Redesigning a Minibinder for a Bacterial Hpt Domain

The target is an Hpt (histidine phosphotransfer) domain-containing protein from Gammaproteobacteria. Its binding site is a surface of neighboring helices, where hydrophobic side chains lie among polar and charged ones. All structures and binding effects described here are computed estimates, which only experiments could confirm.

Target sequence: MSQSVDTDNLEMLKEVIGDDLIEILQAYLDTTPAIMMKIQSSLNMGDAASVQLNAHTLKGSSANIGATLLPDLSAQLESLAKAGDLSTQAESIYSSIIQEDRNVSLFLKTYIQQF

Starting sequence of the 94-residue binder: NESRERRREFIYKQLPRLLDQLMDLLDADDDDDDADLDEHFKLLVPYLEKLIKYLKKNFDDDENNEIAREINKALEELRERREEREEKKRERDR

Folding the sequences together gives this model.
Amino acid sequence: MSQSVDTDNLEMLKEVIGDDLIEILQAYLDTTPAIMMKIQSSLNMGDAASVQLNAHTLKGSSANIGATLLPDLSAQLESLAKAGDLSTQAESIYSSIIQEDRNVSLFLKTYIQQF
Amino acid sequence: NESRERRREFIYKQLPRLLDQLMDLLDADDDDDDADLDEHFKLLVPYLEKLIKYLKKNFDDDENNEIAREINKALEELRERREEREEKKRERDR
């Protein structure tokens, strides 16, 4: 099974930018909850444009820190929202996004402690 | 050495995705109140600046210098647009 964060990607990034990586990862951890809340509230209101926008943002930001499954899940939600489809399938994908966000966040918190 | 070349290749692998994100921010409607563009800006800009700084410092050739120059120009434009937006917002709220 694939891991939630590509450790080789993070180690290469650390080699390139050094301890500045801590700031990047902390910024991800500090900002992602707001993005997740926006997706949730937008799904509740049926606001497909907002779901699309915030899923697109999550796709990019999670890819930047080496996440693997989360960008793919975010892309799927973005695609459904672009089509105006906020049905059961979109809710199911968002449930997987919630779980994967927890996985990524826990990994990054642990990774930061090892600096 | 091999380690330096691996880091160069890593940076080149990241750039297309990061440039797409930069273009998304540059193309965004400045009046969009529902955009999480501030959060995207805060995540993207420091990341891209650090990669370009490394590329220029460690791989100083004409191509990489031009890449860094174009990206820094776009980042400056983005910062100027956001400063202007914040100034207009303060004037309205006065």

The binder approaches with two helices. On helix 1, Arg6, Arg7, Phe10 and Ile11 cover a patch around target Met12 and Val16, while Arg17, Gln21 and Asp24 form hydrogen bonds farther along. Helix 2 presents Glu39, His40, Leu43, Tyr47, Lys50 and Tyr54. Each mutant is compared with the parent sequence, meaning the best design so far. Residues belong to the binder unless labeled as the target's.

If Asp20Gly and Lys50Gln were made together, binding would probably be improved. Position 20, on helix 1, has no stable contact with the target before or after. Gln50 lies against target Ile17 and Asp20, as the lysine does, and its amide adds a hydrogen bond to that aspartate. Elsewhere, target Lys38 gains a salt bridge from Glu39 and a hydrogen bond from the Asp36 backbone, although Gln21 loses hydrogen bonds. Neither change can be credited alone, and both enter the parent sequence.

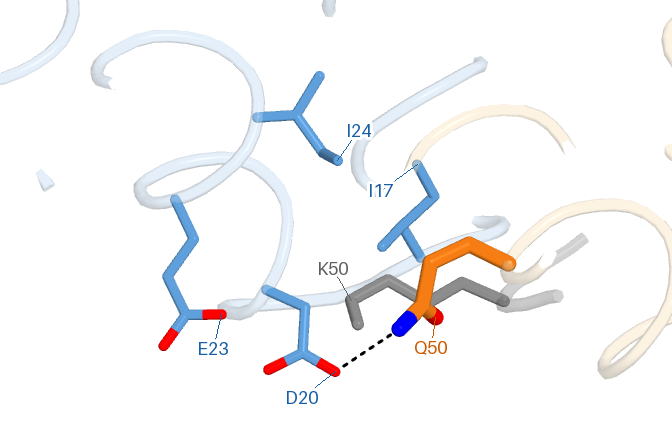
Lys50Gln beside target Ile17, Asp20, Glu23 and Ile24, with the old side chain gray, the new one orange and target residues blue. Here and below, any dashes link polar atoms that lie close in one sampled model; a bond that most other predictions lack is treated as absent in the text.

With Asp36Thr and Pro46Phe, both on helix 2, predicted binding goes down. Pro46 only grazes target Ile24, whereas phenylalanine spreads across target Asp20, Glu23 and Ile24. That largely acidic surface may be a poor setting for a nonpolar ring. Thr36 also lacks the backbone hydrogen bond to target Lys38, and the Glu39 salt bridge disappears. The parent sequence is retained.

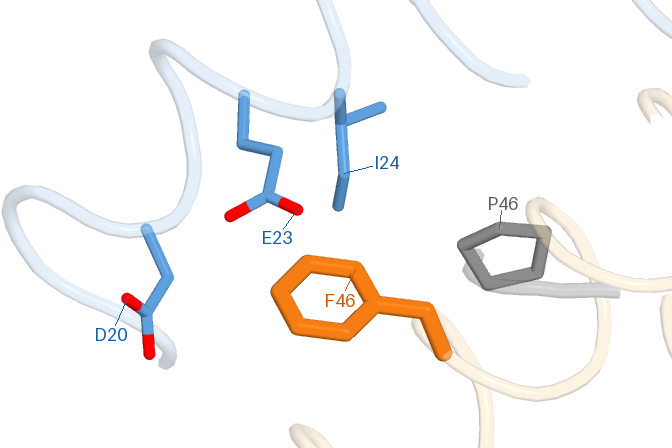
Pro46Phe with target Asp20, Glu23 and Ile24.

Set against the parent sequence, Pro46Ala is predicted to bind far more weakly. Alanine loses the light touch on target Ile24, the bonds to target Lys38 vanish, and Arg7 no longer rests against target Glu15. So small a direct contact hardly explains so large an effect. Proline restricts the backbone and often bends a helix, so it may shape helix 2 to fit the site. Pro46 stays.

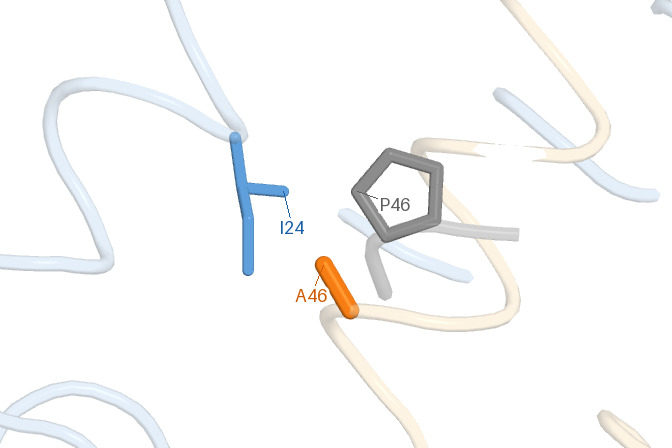
Pro46Ala with target Ile24.

If Arg6Tyr and Tyr47His are engineered into the binder, the target is expected to find it a looser partner. Either residue at position 6 merely brushes target Met12. His47 still meets target Leu13 and Asn64, but its smaller, more polar ring plausibly suits the leucine less well. Gln50 also loses its hydrogen bond to target Asp20. Either change could be responsible, and neither is kept.

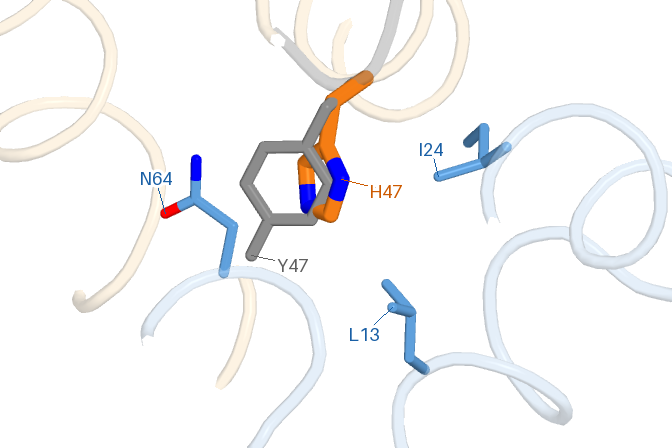
Tyr47His with target Leu13, Ile24 and Asn64.

When introduced together, Glu39Met and Leu43Gln have little effect on predicted binding. Methionine keeps the contact with target Thr31 but cannot form a salt bridge to target Lys38. Leu43 nestles among target Tyr28, Thr31, Ile35 and Ser61, while glutamine instead hydrogen-bonds to target Asn64 and the backbone of target Ser61. These bonds, with those regained by Gln21, may offset the losses. The parent sequence stands.

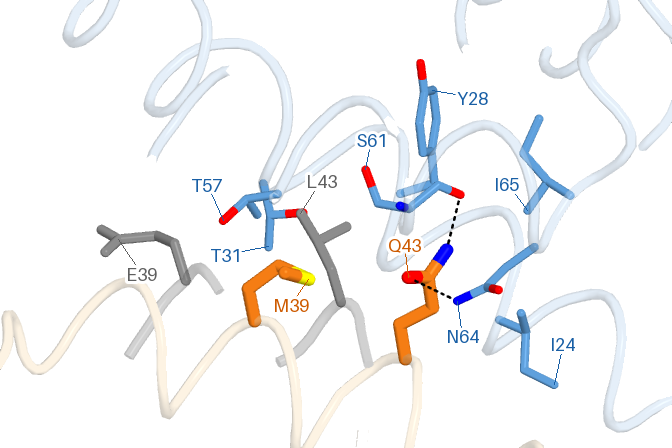
Leu43Gln and Glu39Met with target residues including Tyr28, Thr31, Ser61 and Asn64.

If Leu44Asp and Gln50Asn were made, binding would probably be compromised. On helix 2, Asp44 turns a marginal contact with target Asn64 into a hydrogen bond, but a charge in place of leucine may be costly to shield from water. Asn50, one methylene shorter than glutamine, still reaches target Ile17 but no longer target Asp20. Both explanations are plausible, and the mutant is set aside.

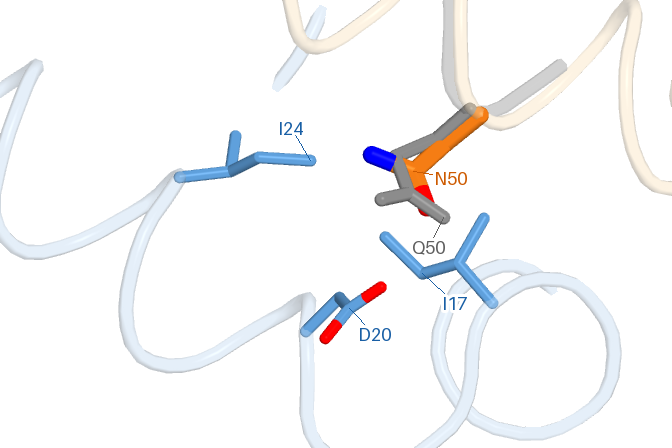
Gln50Asn with target Ile17, Asp20 and Ile24.

With Arg6Val alone, computed binding goes down. Valine sits more closely against target Met12 than arginine does, so the local contact does not explain the result. Its branched side chain is less favorable in a helix, which may disturb the binder's fit; farther away, the bonds to target Lys38 are lost. Arg6 remains.

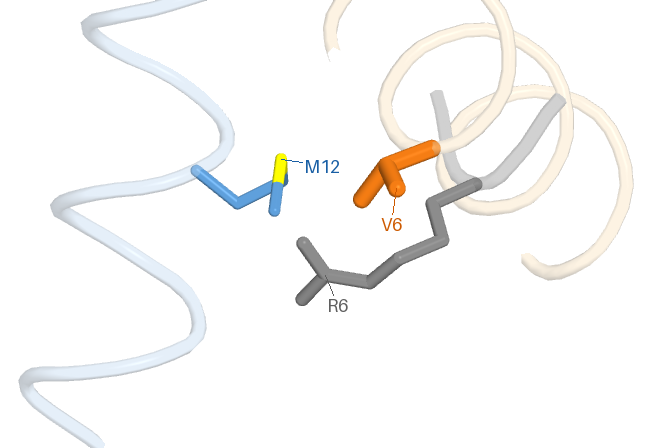
Arg6Val with target Met12.

Compared with the parent sequence, the mutant carrying Leu37Gln and Glu39Leu is a weaker binder in the model. On helix 2, Gln37 gives up a faint contact with target Leu53. Leu39 still touches target Thr31, but loses target Ala34 and the salt bridge to target Lys38. Since the mutant containing Glu39Met tolerates those same losses, they need not be the whole cause. Neither change is carried forward.

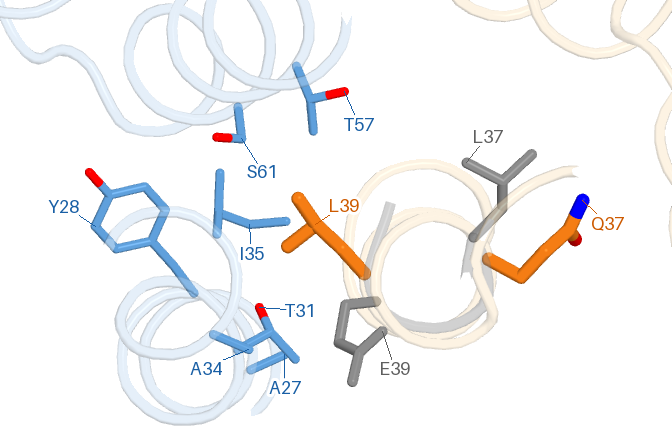
Glu39Leu and Leu37Gln with target residues including Thr31, Ala34 and Ile35.

If Leu43Ser is engineered into the binder, the target is predicted to find it a looser partner. Leucine fills the space among target Tyr28, Thr31, Ile35 and Ser61, whereas serine only skims target Ala27, Thr31 and Ser61. Given that the longer, polar glutamine is tolerated alongside Glu39Met, the likely problem is reach more than polarity. Leu43 is retained.

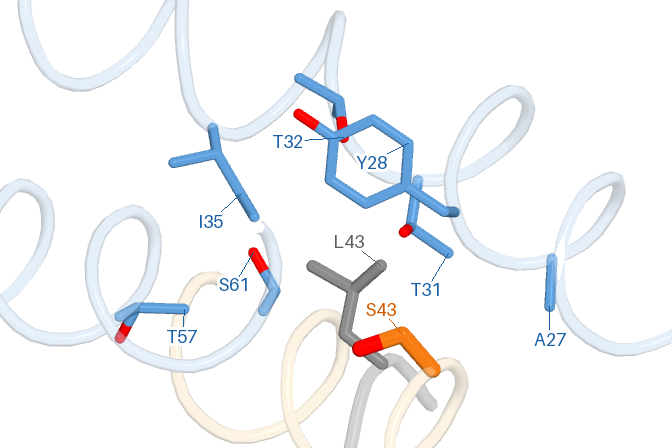
Leu43Ser with target residues including Ala27, Tyr28, Thr31, Ile35 and Ser61.

When introduced together, Arg6Trp and Lys42Met severely impair predicted binding. In the parent sequence both positions are peripheral, with Arg6 just reaching target Met12 and Lys42, on helix 2, just reaching target Thr31. The mutant cannot be placed reliably on the target, so there are no new contacts to interpret. Both changes are dropped.

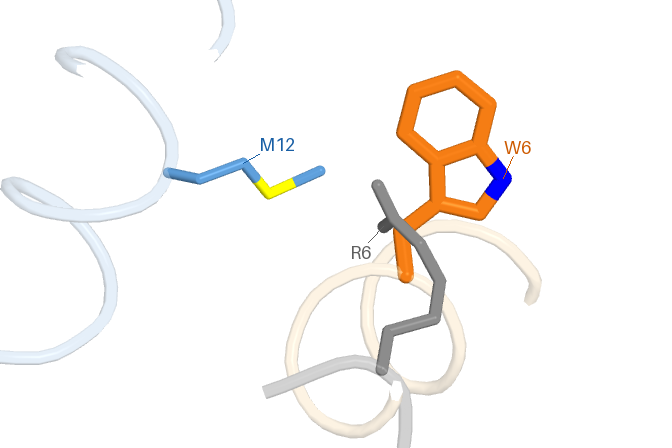
Arg6Trp with target Met12.

If Ala68Val were made, binding would probably be improved. Position 68 lies on helix 3, and neither residue makes a lasting contact with the target, so the interface offers no explanation. The larger hydrophobic side chain might steady the binder's own fold. Val68 joins the parent sequence.

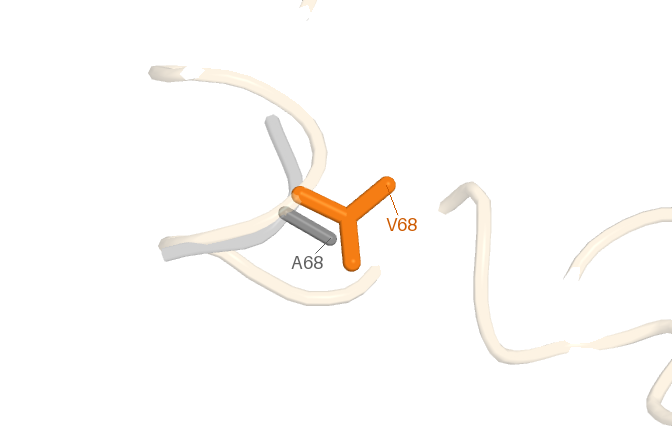
Ala68Val, with no target residue close enough to be drawn.

With Leu18Phe and Asp24Thr, both on helix 1, predicted binding falls. Position 18 stays at the fringe of target Asn64. Thr24 keeps a hydrogen bond to target His56 and also leans against it, but the distant bonds to target Lys38 are lost. The local contacts give no clear cause, though added bulk at 18 or lost charge at 24 could matter. The parent sequence is unchanged.

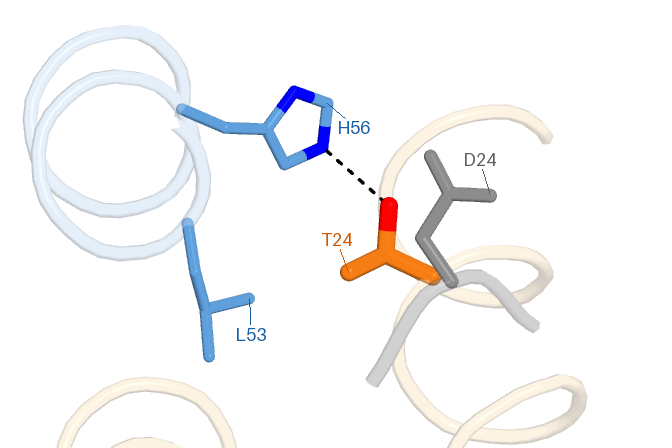
Asp24Thr with target Leu53 and His56.

Against the parent sequence, Arg7Leu with Asp36Thr is about equivalent in predicted binding. Leu7 covers target Met12, Glu15 and Val16 as arginine does, without the salt bridge to the glutamate. Thr36 exchanges the backbone bond to target Lys38 for contacts with target Leu53 and Thr57 and a hydrogen bond to target Asn54. Gains and losses appear to balance, and the changes are not adopted.

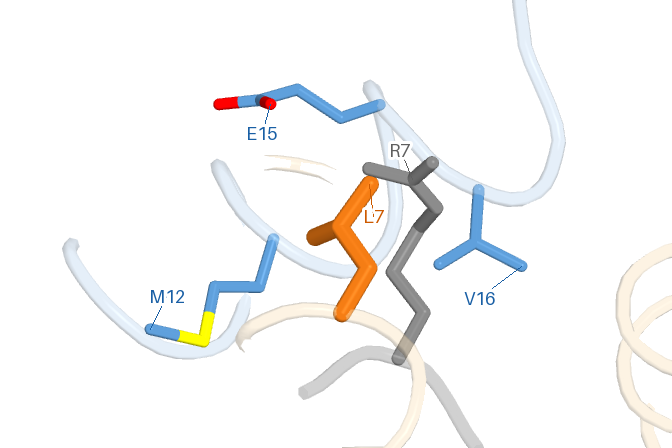
Arg7Leu with target Met12, Glu15 and Val16.

If Ala28Leu and Pro46Phe are built in, the target is expected to hold the binder more loosely. Leu28, in the loop after helix 1, firms up a slight contact with target Leu53, and Phe46 again covers target Asp20, Glu23 and Ile24. However, Glu39 comes away from target Thr31 and Ala34. The result fits a shaping role for Pro46, although this pair does not isolate it. Neither change is kept.

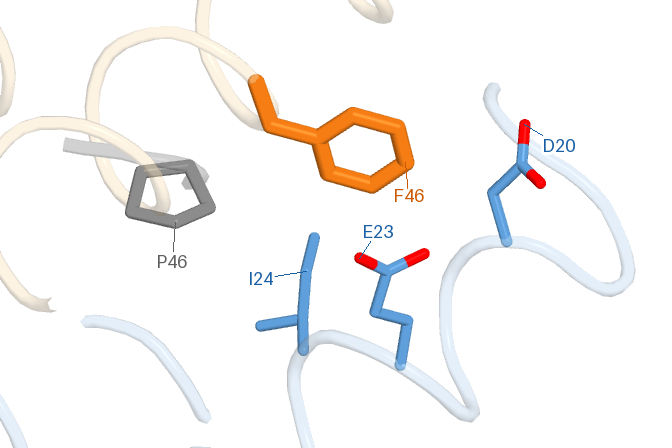
Pro46Phe beside target Asp20, Glu23 and Ile24.

When introduced together, Arg17Ala and Tyr47Phe improve predicted binding. Ala17 gives up a hydrogen bond to target Asn64. Phe47 keeps the ring against target Leu13 and Asn64 but, lacking a hydroxyl, loses the bond to that asparagine's backbone. Meanwhile Gln21 bonds to target Asn64, and Asp36 trades its backbone bond to target Lys38 for a salt bridge. The lost hydrogen bonds may not have repaid the cost of taking polar groups out of water. Both changes enter the parent sequence, their separate contributions unknown.

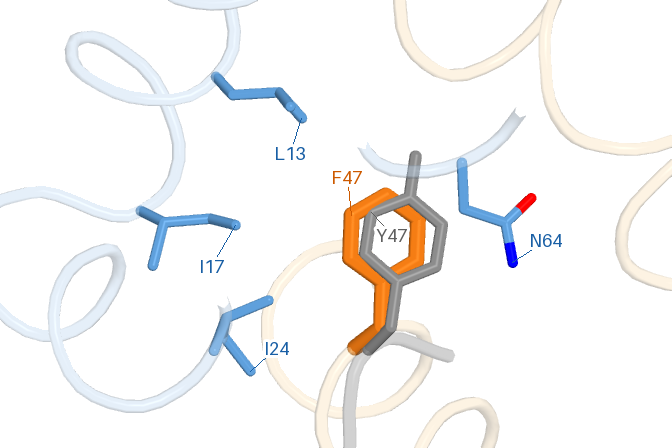
Tyr47Phe with target Leu13, Ile17, Ile24 and Asn64.

If His40Ile were made, binding would probably be severely compromised. His40 rests on target Thr57, whereas isoleucine contacts target Ile35 instead. Asp36 loses its salt bridge to target Lys38 and its contact with target Leu53, and Glu39 leaves target Thr31. The flat, polar ring seems to seat this end of helix 2 in a way that a branched aliphatic group cannot. His40 stays.

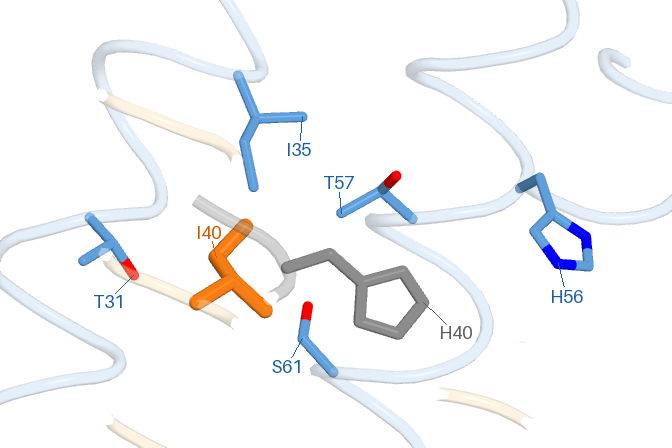
His40Ile with target Thr31, Ile35, His56, Thr57 and Ser61.

The best design overall carries Arg17Ala, Asp20Gly, Tyr47Phe, Lys50Gln and Ala68Val, and is predicted to bind far better than the starting sequence, with a confidently modeled interface.

Final sequence: NESRERRREFIYKQLPALLGQLMDLLDADDDDDDADLDEHFKLLVPFLEQLIKYLKKNFDDDENNEIVREINKALEELRERREEREEKKRERDR

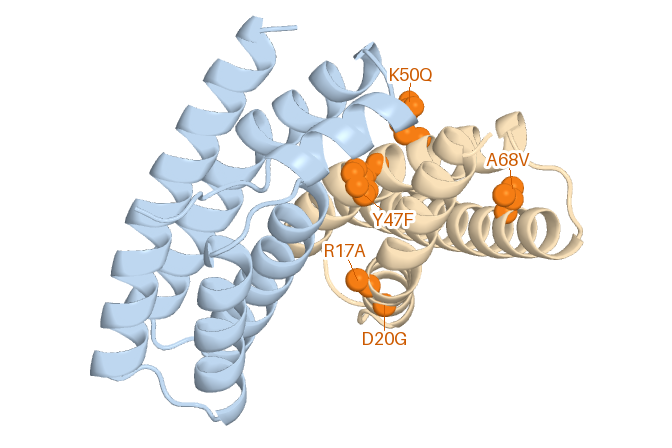
The whole final complex, with the target pale blue, the binder pale orange and the side chains that differ from the start as orange spheres.

Against this target, the predictions favor hydrophobic cover for the patch formed by target Met12, Leu13, Val16 and Ile17, supplied by Phe10, Ile11, Phe47, Leu51 and Tyr54. Of these, only position 47 is varied, and paired changes suggest that it prefers a nonpolar ring. Helix 2 does best with histidine at 40, a side chain of leucine's reach at 43 and proline at 46. Polar partners complete the favored interface: Arg7 for target Glu15, Gln21 for target Asn64, Asp24 for target His56, Asp36 and Glu39 for target Lys38, and Gln50 for target Asp20. The salt bridges appear replaceable when other contacts compensate, and away from the site valine is favored over alanine at 68.

The predictions argue against replacing Pro46, shrinking Leu43 to serine, putting isoleucine at 40, or exchanging Arg6 for a hydrophobic or aromatic residue. They also caution against judging a change by its contacts alone, since closer packing can accompany weaker predicted binding, and a residue that hardly meets the target can matter greatly.